# Nanobody mutations at the surface of a putative pre-16S rRNA nuclease

## The starting complex

The starting design is a 114-residue nanobody (VHH) that sits on a mostly helical face of a putative pre-16S rRNA nuclease from a Marinimicrobia bacterium. All structures, and all verdicts on binding, are computed rather than measured.

Target sequence: MGRVLGIDYGDVRVGLALSDELKIISSPFKTVRNEGIDKVVELIKGEVLKNDVDTIVIGVPKSLQGDVTEQTRKVLLFIDKLRNSVDVPVEEVDERFSSVEAVRVVHLKGKKAGHSKDEVNKIAASIILQTYLDSISYERER

Starting design: QVQLQESGGGLVQAGGSLRLSCAASGSSSRIPIMGWYRQAPGKQREFVAISIGAFTLEAGSVKGRFTISRDNAKNTVYLQMNSLEPEDTAVYYCNVLRGMQEYWGQGTQVTVSA

Modelled complex:
């Protein structure tokens, strides 16, 4: 039984979250600087091995109407490269959650927010991962 | 269908306290992601606090004054608001993420007078 790794891929920072081994609860894990897509992919490969990850989950940002944005294209390119580099499934989570966006906006606009940019990114990753974990658990309880 | 019912808002003098509650119905199992957001007149809705499993986070502007907590048996999330200031005046909304769906309450008004 392995862990699920959640990813919030951003231009400047990449937020990571990890599940427990029972795939019930996500926790913020770490934030890495985005020093280029290939470097990020290599870091993720290391985390997959180190943390016994069997599934990766990535948030895909779209407009509220489902439109592909420039950020969407960057994330999709990252997903393509990641899928070609890892042996585990990479699942996409549609990020049209206004609550997630509100968390990100507080950090970007508020110098008085009291949280580092690193903390916000891994919290966003934790929300993405937790929604995925809930969705697979909720389907079974139907 | 998750349904949300907020309560606990009202009028309070600066320095006072309020406790908001939001009960989620329509789900028999624990809801893992519950949070509070607020919208002041003429402003965008902003994040206040979130509970994700055992992890909690309060926005920096309210950290130390507001505390989120939950009762999983009742699928209810709370916001304890202490040392209230007039700038905390807003409609406070409960939010839940469940089954890849986002649910919002109708909001409860909090008004803090000088």
């Amino acid at each position: 039984m392995g862990r699920v790794l959640g990813i919030d891929y951003g231009d400047v920072r990449v937020g990571l979250a990890l599940s427990d081994e029972l795939k019930i609860i996500s926790s913020p894990f770490k934030t890495v600087r985005n020093e280029g897509i290939d470097k990020v992919v290599e870091l993720i490969k290391g985390e997959v091995l180190k943390n016994d990850v069997d599934t990766i989950v990535i948030g895909v940002p779209k407009s509220l109407q489902g439109d592909v944005t420039e950020q969407t294209r960057k994330v999709l390119l990252f997903i393509d490269k990641l899928r070609n580099s890892v042996d585990v499934p990479v699942e996409e989570v549609d990020e049209r959650f206004s609550s997630v966006e509100a968390v990100r906006v507080v950090h970007l606009k508020g110098k008085k927010a009291g949280h580092s940019k690193d903390e916000v990114n891994k919290i966003a990753a934790s929300i993405i991962l937790q929604t995925y974990l809930d969705s697979i658990s909720y389907e079974r309880e139907r | 269908q998750v349904q949300l019912q907020e309560s606990g808002g009202g009028l309070v003098q600066a320095g006072g306290s309020l406790r908001l509650s939001c009960a989620a119905s329509g789900s028999s199992s624990r809801i893992p992601i519950m949070g509070w957001y607020r919208q002041a007149p003429g402003k965008q809705r902003e994040f206040v606090a979130i509970s994700i499993g055992a992890f909690t986070l309060e926005a920096g502007s309210v950290k130390g004054r507001f505390t989120i907590s939950r009762d999983n048996a009742k699928n209810t999330v709370y916001l304890q608001m202490n040392s209230l200031e007039p700038e905390d005046t807003a409609v406070y909304y409960c939010n839940v993420l469940r089954g890849m769906q986002e649910y919002w309450g109708q909001g409860t008004q909090v008004t803090v007078s000088a």

Numbering runs sequentially along each chain rather than by an antibody scheme. Mutations always refer to the binder, and target residues are labelled as such.

The binder's CDR1 lies by target Q130, D134 and E141, while CDR2 covers target P28, H115, I123 and I127. CDR3 reaches target F97, S98 and the helix from T131 to Y138, and framework residues Y37 and F47 rest on target A102. Each round mutates the working design, the best found up to that point.

## Contacts across the three loops

Round 1 combines L97->F and G99->L. L97 rests against target F97, and the G99 backbone hydrogen-bonds to target D134. The prediction for this variant is a loss in affinity, and no reliable pose emerges. Both mutations add bulk, which may crowd CDR3.

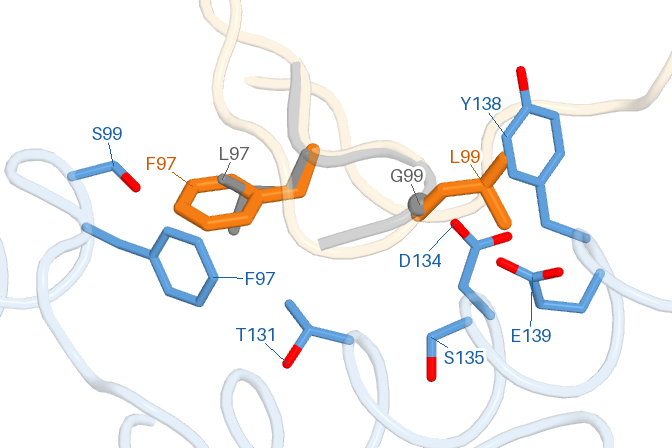
L97->F and G99->L overlaid on the earlier pose near target F97, T131 and D134, with old side chains gray, new ones orange and target residues blue. Throughout, dashed lines are the polar contacts of just the one model drawn; only those that persist from model to model count as bonds in the text.

Round 2 introduces P32->V, F55->I and L57->F. P32 touches target Q130 and D134, F55 touches target P28 and I123, and L57 meets target H115. The variant is expected to bind less tightly than the working design. Its placement is uncertain, but keeping all three side chains nonpolar is evidently not enough, perhaps because shape matters too.

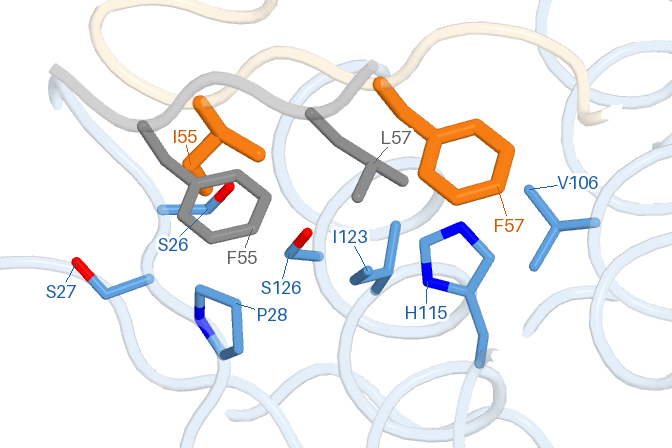
L57->F and F55->I near target P28, V106, H115 and I123.

Round 3 makes S29->H, L97->I and R98->H. S29 hydrogen-bonds to target E141, L97 adjoins target F97, and R98 forms a salt bridge with target D134 while lying against Y138. The modelled interaction is weaker, with no dependable pose. A mostly neutral histidine would replace the salt bridge poorly, though the other mutations may contribute.

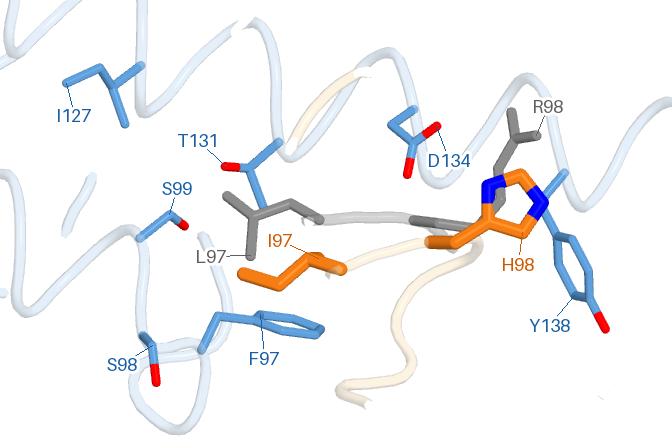
L97->I and R98->H near target F97, D134 and Y138.

Round 4 tests A54->V, at a CDR2 residue with no stable target contact. Predicted binding is worse. The complex is too poorly defined for contacts to explain why.

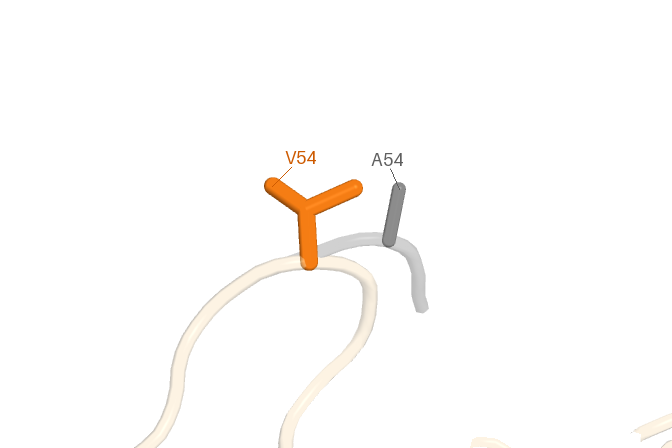
A54->V, with no target residue close enough to be drawn.

Round 5 pairs R30->H with L97->I. R30 has no persistent partner, and L97 leans on target F97. The computed result is a loss in affinity, again without a trustworthy pose. L97->I is shared with round 3, so its branching near the backbone may fit badly, but it is not tested alone. The starting design remains the working design.

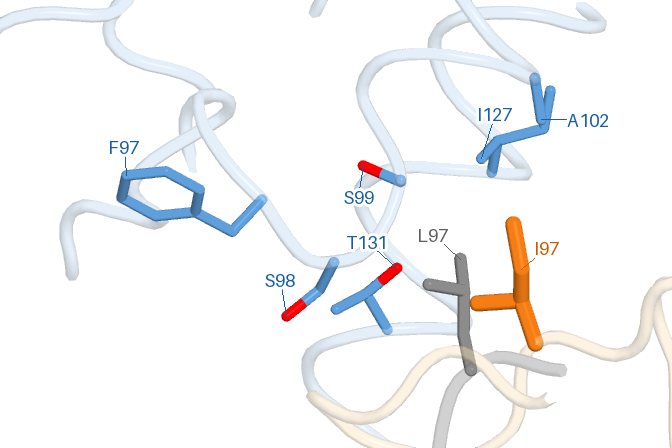
L97->I near target F97, S99 and T131.

## CDR2 and CDR3

Round 6 brings together I52->N, A54->V and E58->Y. I52 lies against target I127 and Q130, A54 has no regular contact, and E58 grazes target H115. The variant is predicted to bind more tightly, and all three mutations are kept.

N52 now hydrogen-bonds to the backbone of target S26, V54 rests on target I25 and S27, and the Y58 backbone bonds to target H115. F55 extends its contact to target S126 and I127 and L57 reaches target V106, while Y37 leaves target A102. CDR2 appears to gain an anchor on the target's strand. Since A54->V alone was unfavorable, the valine may need its new neighbors to position it, although individual credit cannot be assigned.

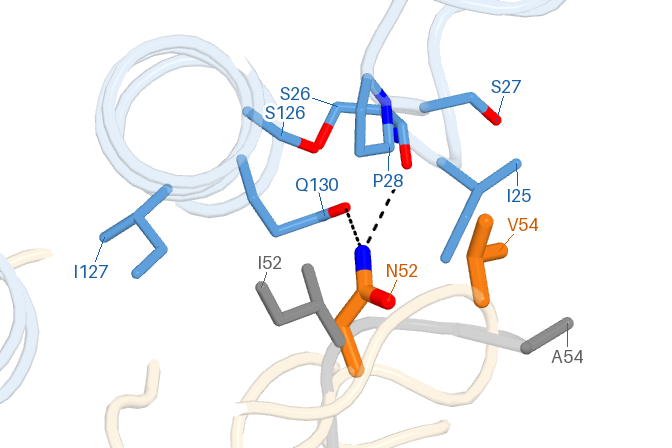
I52->N and A54->V near target I25, S26, S27 and Q130.

Round 7 makes L97->Q and M100->F. Both old residues touch target F97 and T131 in the working design, and M100 also meets target S135. The modelled interaction is much stronger, and the pair is carried forward.

Q97 retains the contact with target F97 and adds hydrogen bonds to target S99 and T131. F100 keeps the methionine's partners, and I50 comes to rest on target S99. A neutral amide plausibly suits these hydroxyl groups better than leucine does, while a rigid ring may fill the adjacent surface better than flexible methionine.

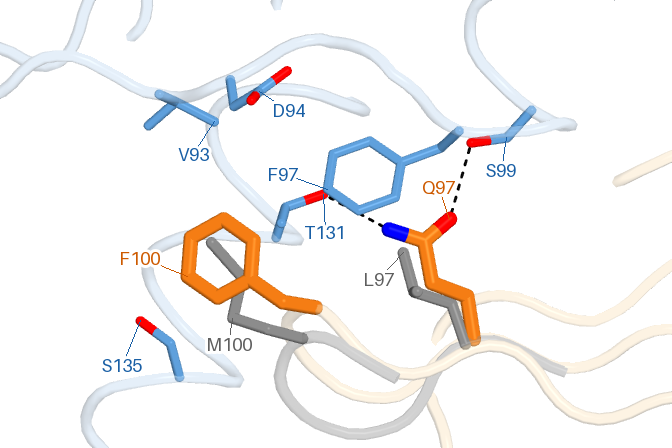
M100->F and L97->Q near target F97, S99, T131 and S135.

## CDR1 positions 31 and 33

Round 8 tests I31->S, where the isoleucine makes no lasting target contact. Its predicted binding is better, so it joins the working design. The S31 backbone hydrogen-bonds to target Q130, and N52 gains a further bond to target S26. Meanwhile S29 loses its bond to target E141, and P32 leaves target Q130 and D134. Because the new bond at position 31 uses the backbone, the smaller residue probably helps by letting the loop settle differently.

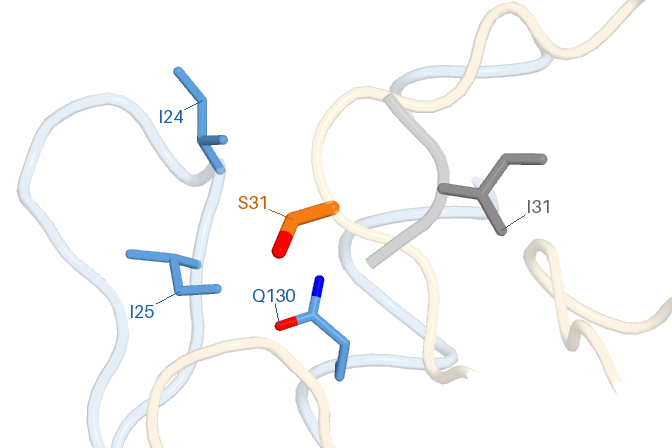
I31->S near target I24, I25 and Q130.

Round 9 tests I33->S. I33 sits against target I127 and Q130. A large loss in affinity is predicted. S33 holds no consistent contact, and N52 loses its hydrogen bonds to target S26 and Q130. The isoleucine likely both covers nonpolar surface and supports the CDR2 anchor, which serine is too small to do.

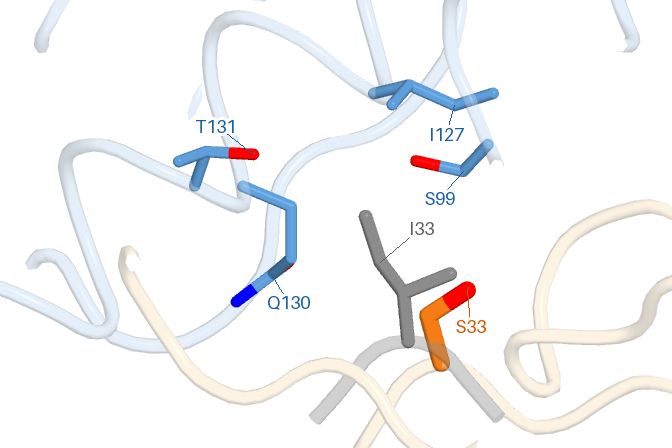
I33->S near target I127, Q130 and T131.

## The rim and center of the interface

Round 10 combines R30->Y, T56->V and R98->Y. R30 by now touches target I24 and hydrogen-bonds to target S137, though it lies near the like charge of target R140. T56 brushes target H115 and I123, and R98 only skims target D134 and Y138. The variant is expected to bind far less tightly and cannot be placed reliably. Removing both arginines may cost useful attraction to an acidic stretch of the target, but the cause is unresolved.

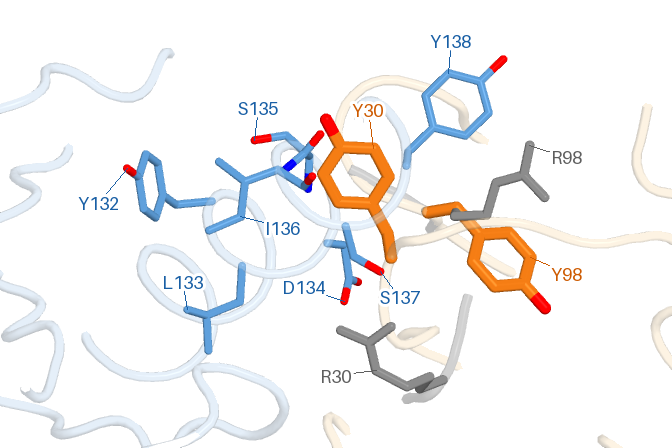
R30->Y and R98->Y overlaid on the earlier pose near target D134, S137 and Y138.

Round 11 makes Q97->D. Q97 contacts target F97 and hydrogen-bonds to target S99 and T131. The computed interaction is much weaker, with no well-defined pose. Aspartate is shorter, lacks the amide's hydrogen-bond donor and would bring a charge beside an aromatic ring, so polarity alone does not seem sufficient here.

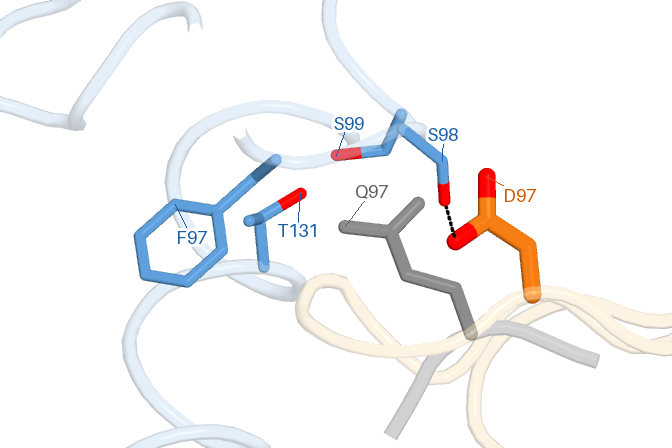
Q97->D near target F97, S99 and T131.

Round 12 introduces S28->G, F55->I and R98->T. S28 lightly contacts target E141, F55 spans target P28, I123, S126 and I127, and R98 is marginally in reach of target D134 and Y138. Predicted binding is far worse.

G28 stays in slight contact with target E141, as does T98 with target D134. I55 keeps only target P28 and I123, and N52 loses its bonds to target S26 and Q130. A new hydrogen bond from S29 to target D134 does not compensate. Reduced coverage at position 55 may loosen CDR2, although the other mutations could share the blame.

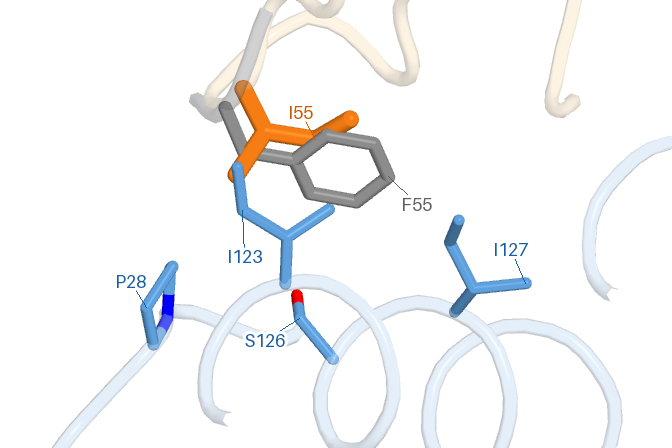
F55->I near target P28, I123, S126 and I127.

Round 13 pairs S29->D with G99->K. S29 grazes target E141, and G99 lies loosely against target F97, T131, D134 and S135. The prediction is a large drop in affinity, and the binding geometry is uncertain. Aspartate could be repelled by target E141, and lysine may not fit where glycine lets the loop approach the helix.

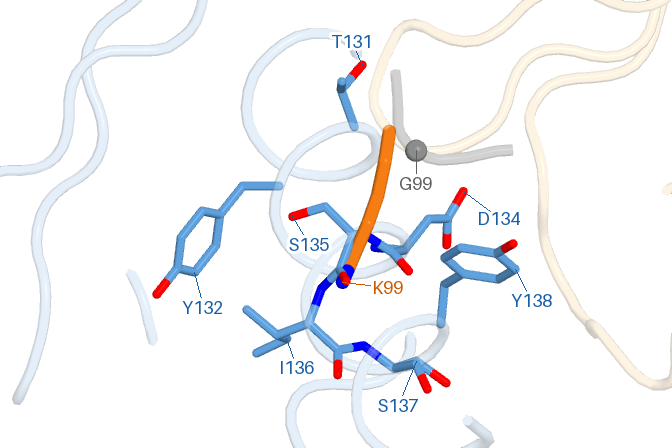
G99->K overlaid on the earlier pose near target T131, D134 and S135.

Round 14 makes I50->W, V54->A and F55->I. I50 touches target S99, V54 touches target I25 and S27, and F55 covers target P28, I123, S126 and I127. The variant is modelled to bind far less tightly.

W50 hydrogen-bonds to the backbone of target S99 and also reaches target V103, I123 and I127. However, A54 loses hold of the strand, I55 gives up target S126 and I127, and the N52 bonds to target S26 and Q130 disappear. Added contact at one position apparently cannot offset a disrupted CDR2, whether the tryptophan or the smaller residues cause it.

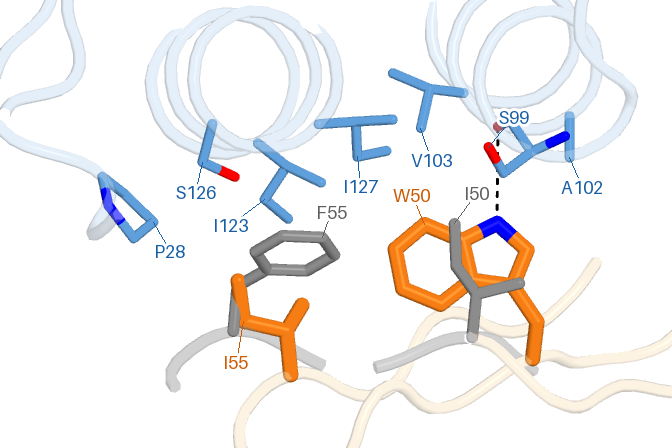
F55->I and I50->W near target P28, S99, V103, I123 and I127.

Round 15 combines S31->H, I33->E and F55->Y. The S31 backbone bonds to target Q130, I33 meets target I127 and Q130, and F55 occupies the patch around target P28 and I123. The predicted interaction is much weaker.

H31 rests on target I25 in place of the Q130 bond, E33 hardly reaches the isoleucine's partners, and Y55 preserves the phenylalanine's contacts. I50 leaves target S99 and N52 releases target S26, despite an R98 salt bridge to target E141 and a G99 backbone bond to target D134. Given round 9, a charged residue at position 33 is a likely contributor.

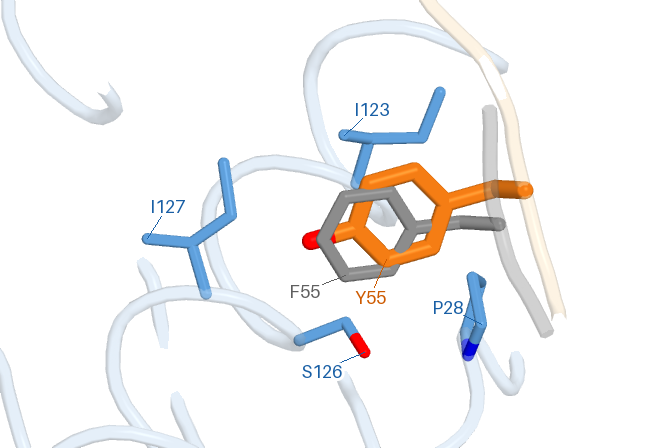
F55->Y near target P28, I123, S126 and I127.

Round 16 tests S28->N, where the serine only brushes target E141. Computed binding is about equivalent, and the working design is retained. N28 finds no stable partner, consistent with a peripheral position.

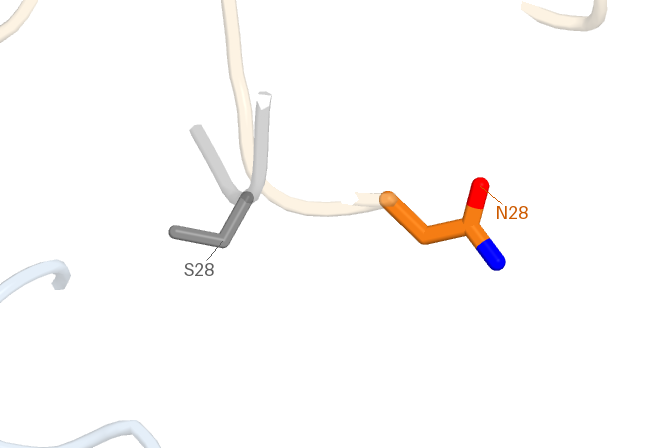
S28->N, with no target residue close enough to be drawn.

## The resulting interface

The best design is that of round 8, carrying I31->S, I52->N, A54->V, E58->Y, L97->Q and M100->F. It is predicted to bind far better than the start, with a confidently modelled interface.

Final design: QVQLQESGGGLVQAGGSLRLSCAASGSSSRSPIMGWYRQAPGKQREFVAISNGVFTLYAGSVKGRFTISRDNAKNTVYLQMNSLEPEDTAVYYCNVQRGFQEYWGQGTQVTVSA

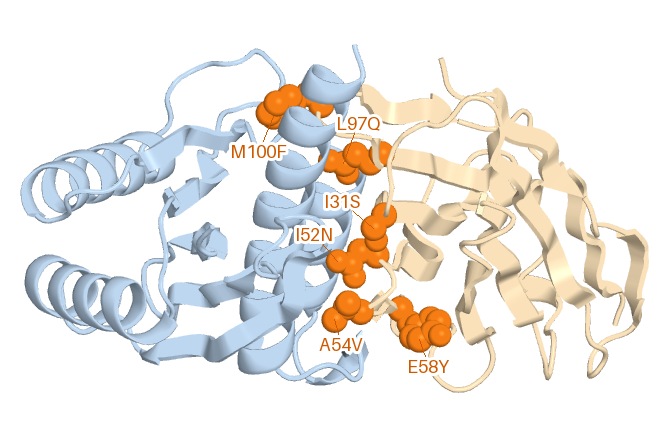
The whole final complex, with the target pale blue, the binder pale orange and side chains that differ from the start as orange spheres.

The predictions favor a neutral amide at binder position 97, long enough to reach target S99 and T131, beside an aromatic residue at 100 against target F97. In CDR2 they favor N52 bonding to target S26 and Q130, together with V54 on the strand, an aromatic ring at 55 over target P28, I123 and I127, and Y58 by target H115. Most of these preferences rest on combined mutations. Single mutations support a small residue at 31 and a substantial nonpolar one at 33.

Around this core, binder Y37 and E102 hydrogen-bond to target S98, and F47 and L57 cover target V106. The predictions argue against aspartate at 97 and serine at 33 and, less directly, against bulk at 99, isoleucine at 55 and replacing R98. Above all, new contacts elsewhere do not appear to repay losing the hydrogen bonds between binder N52 and target S26.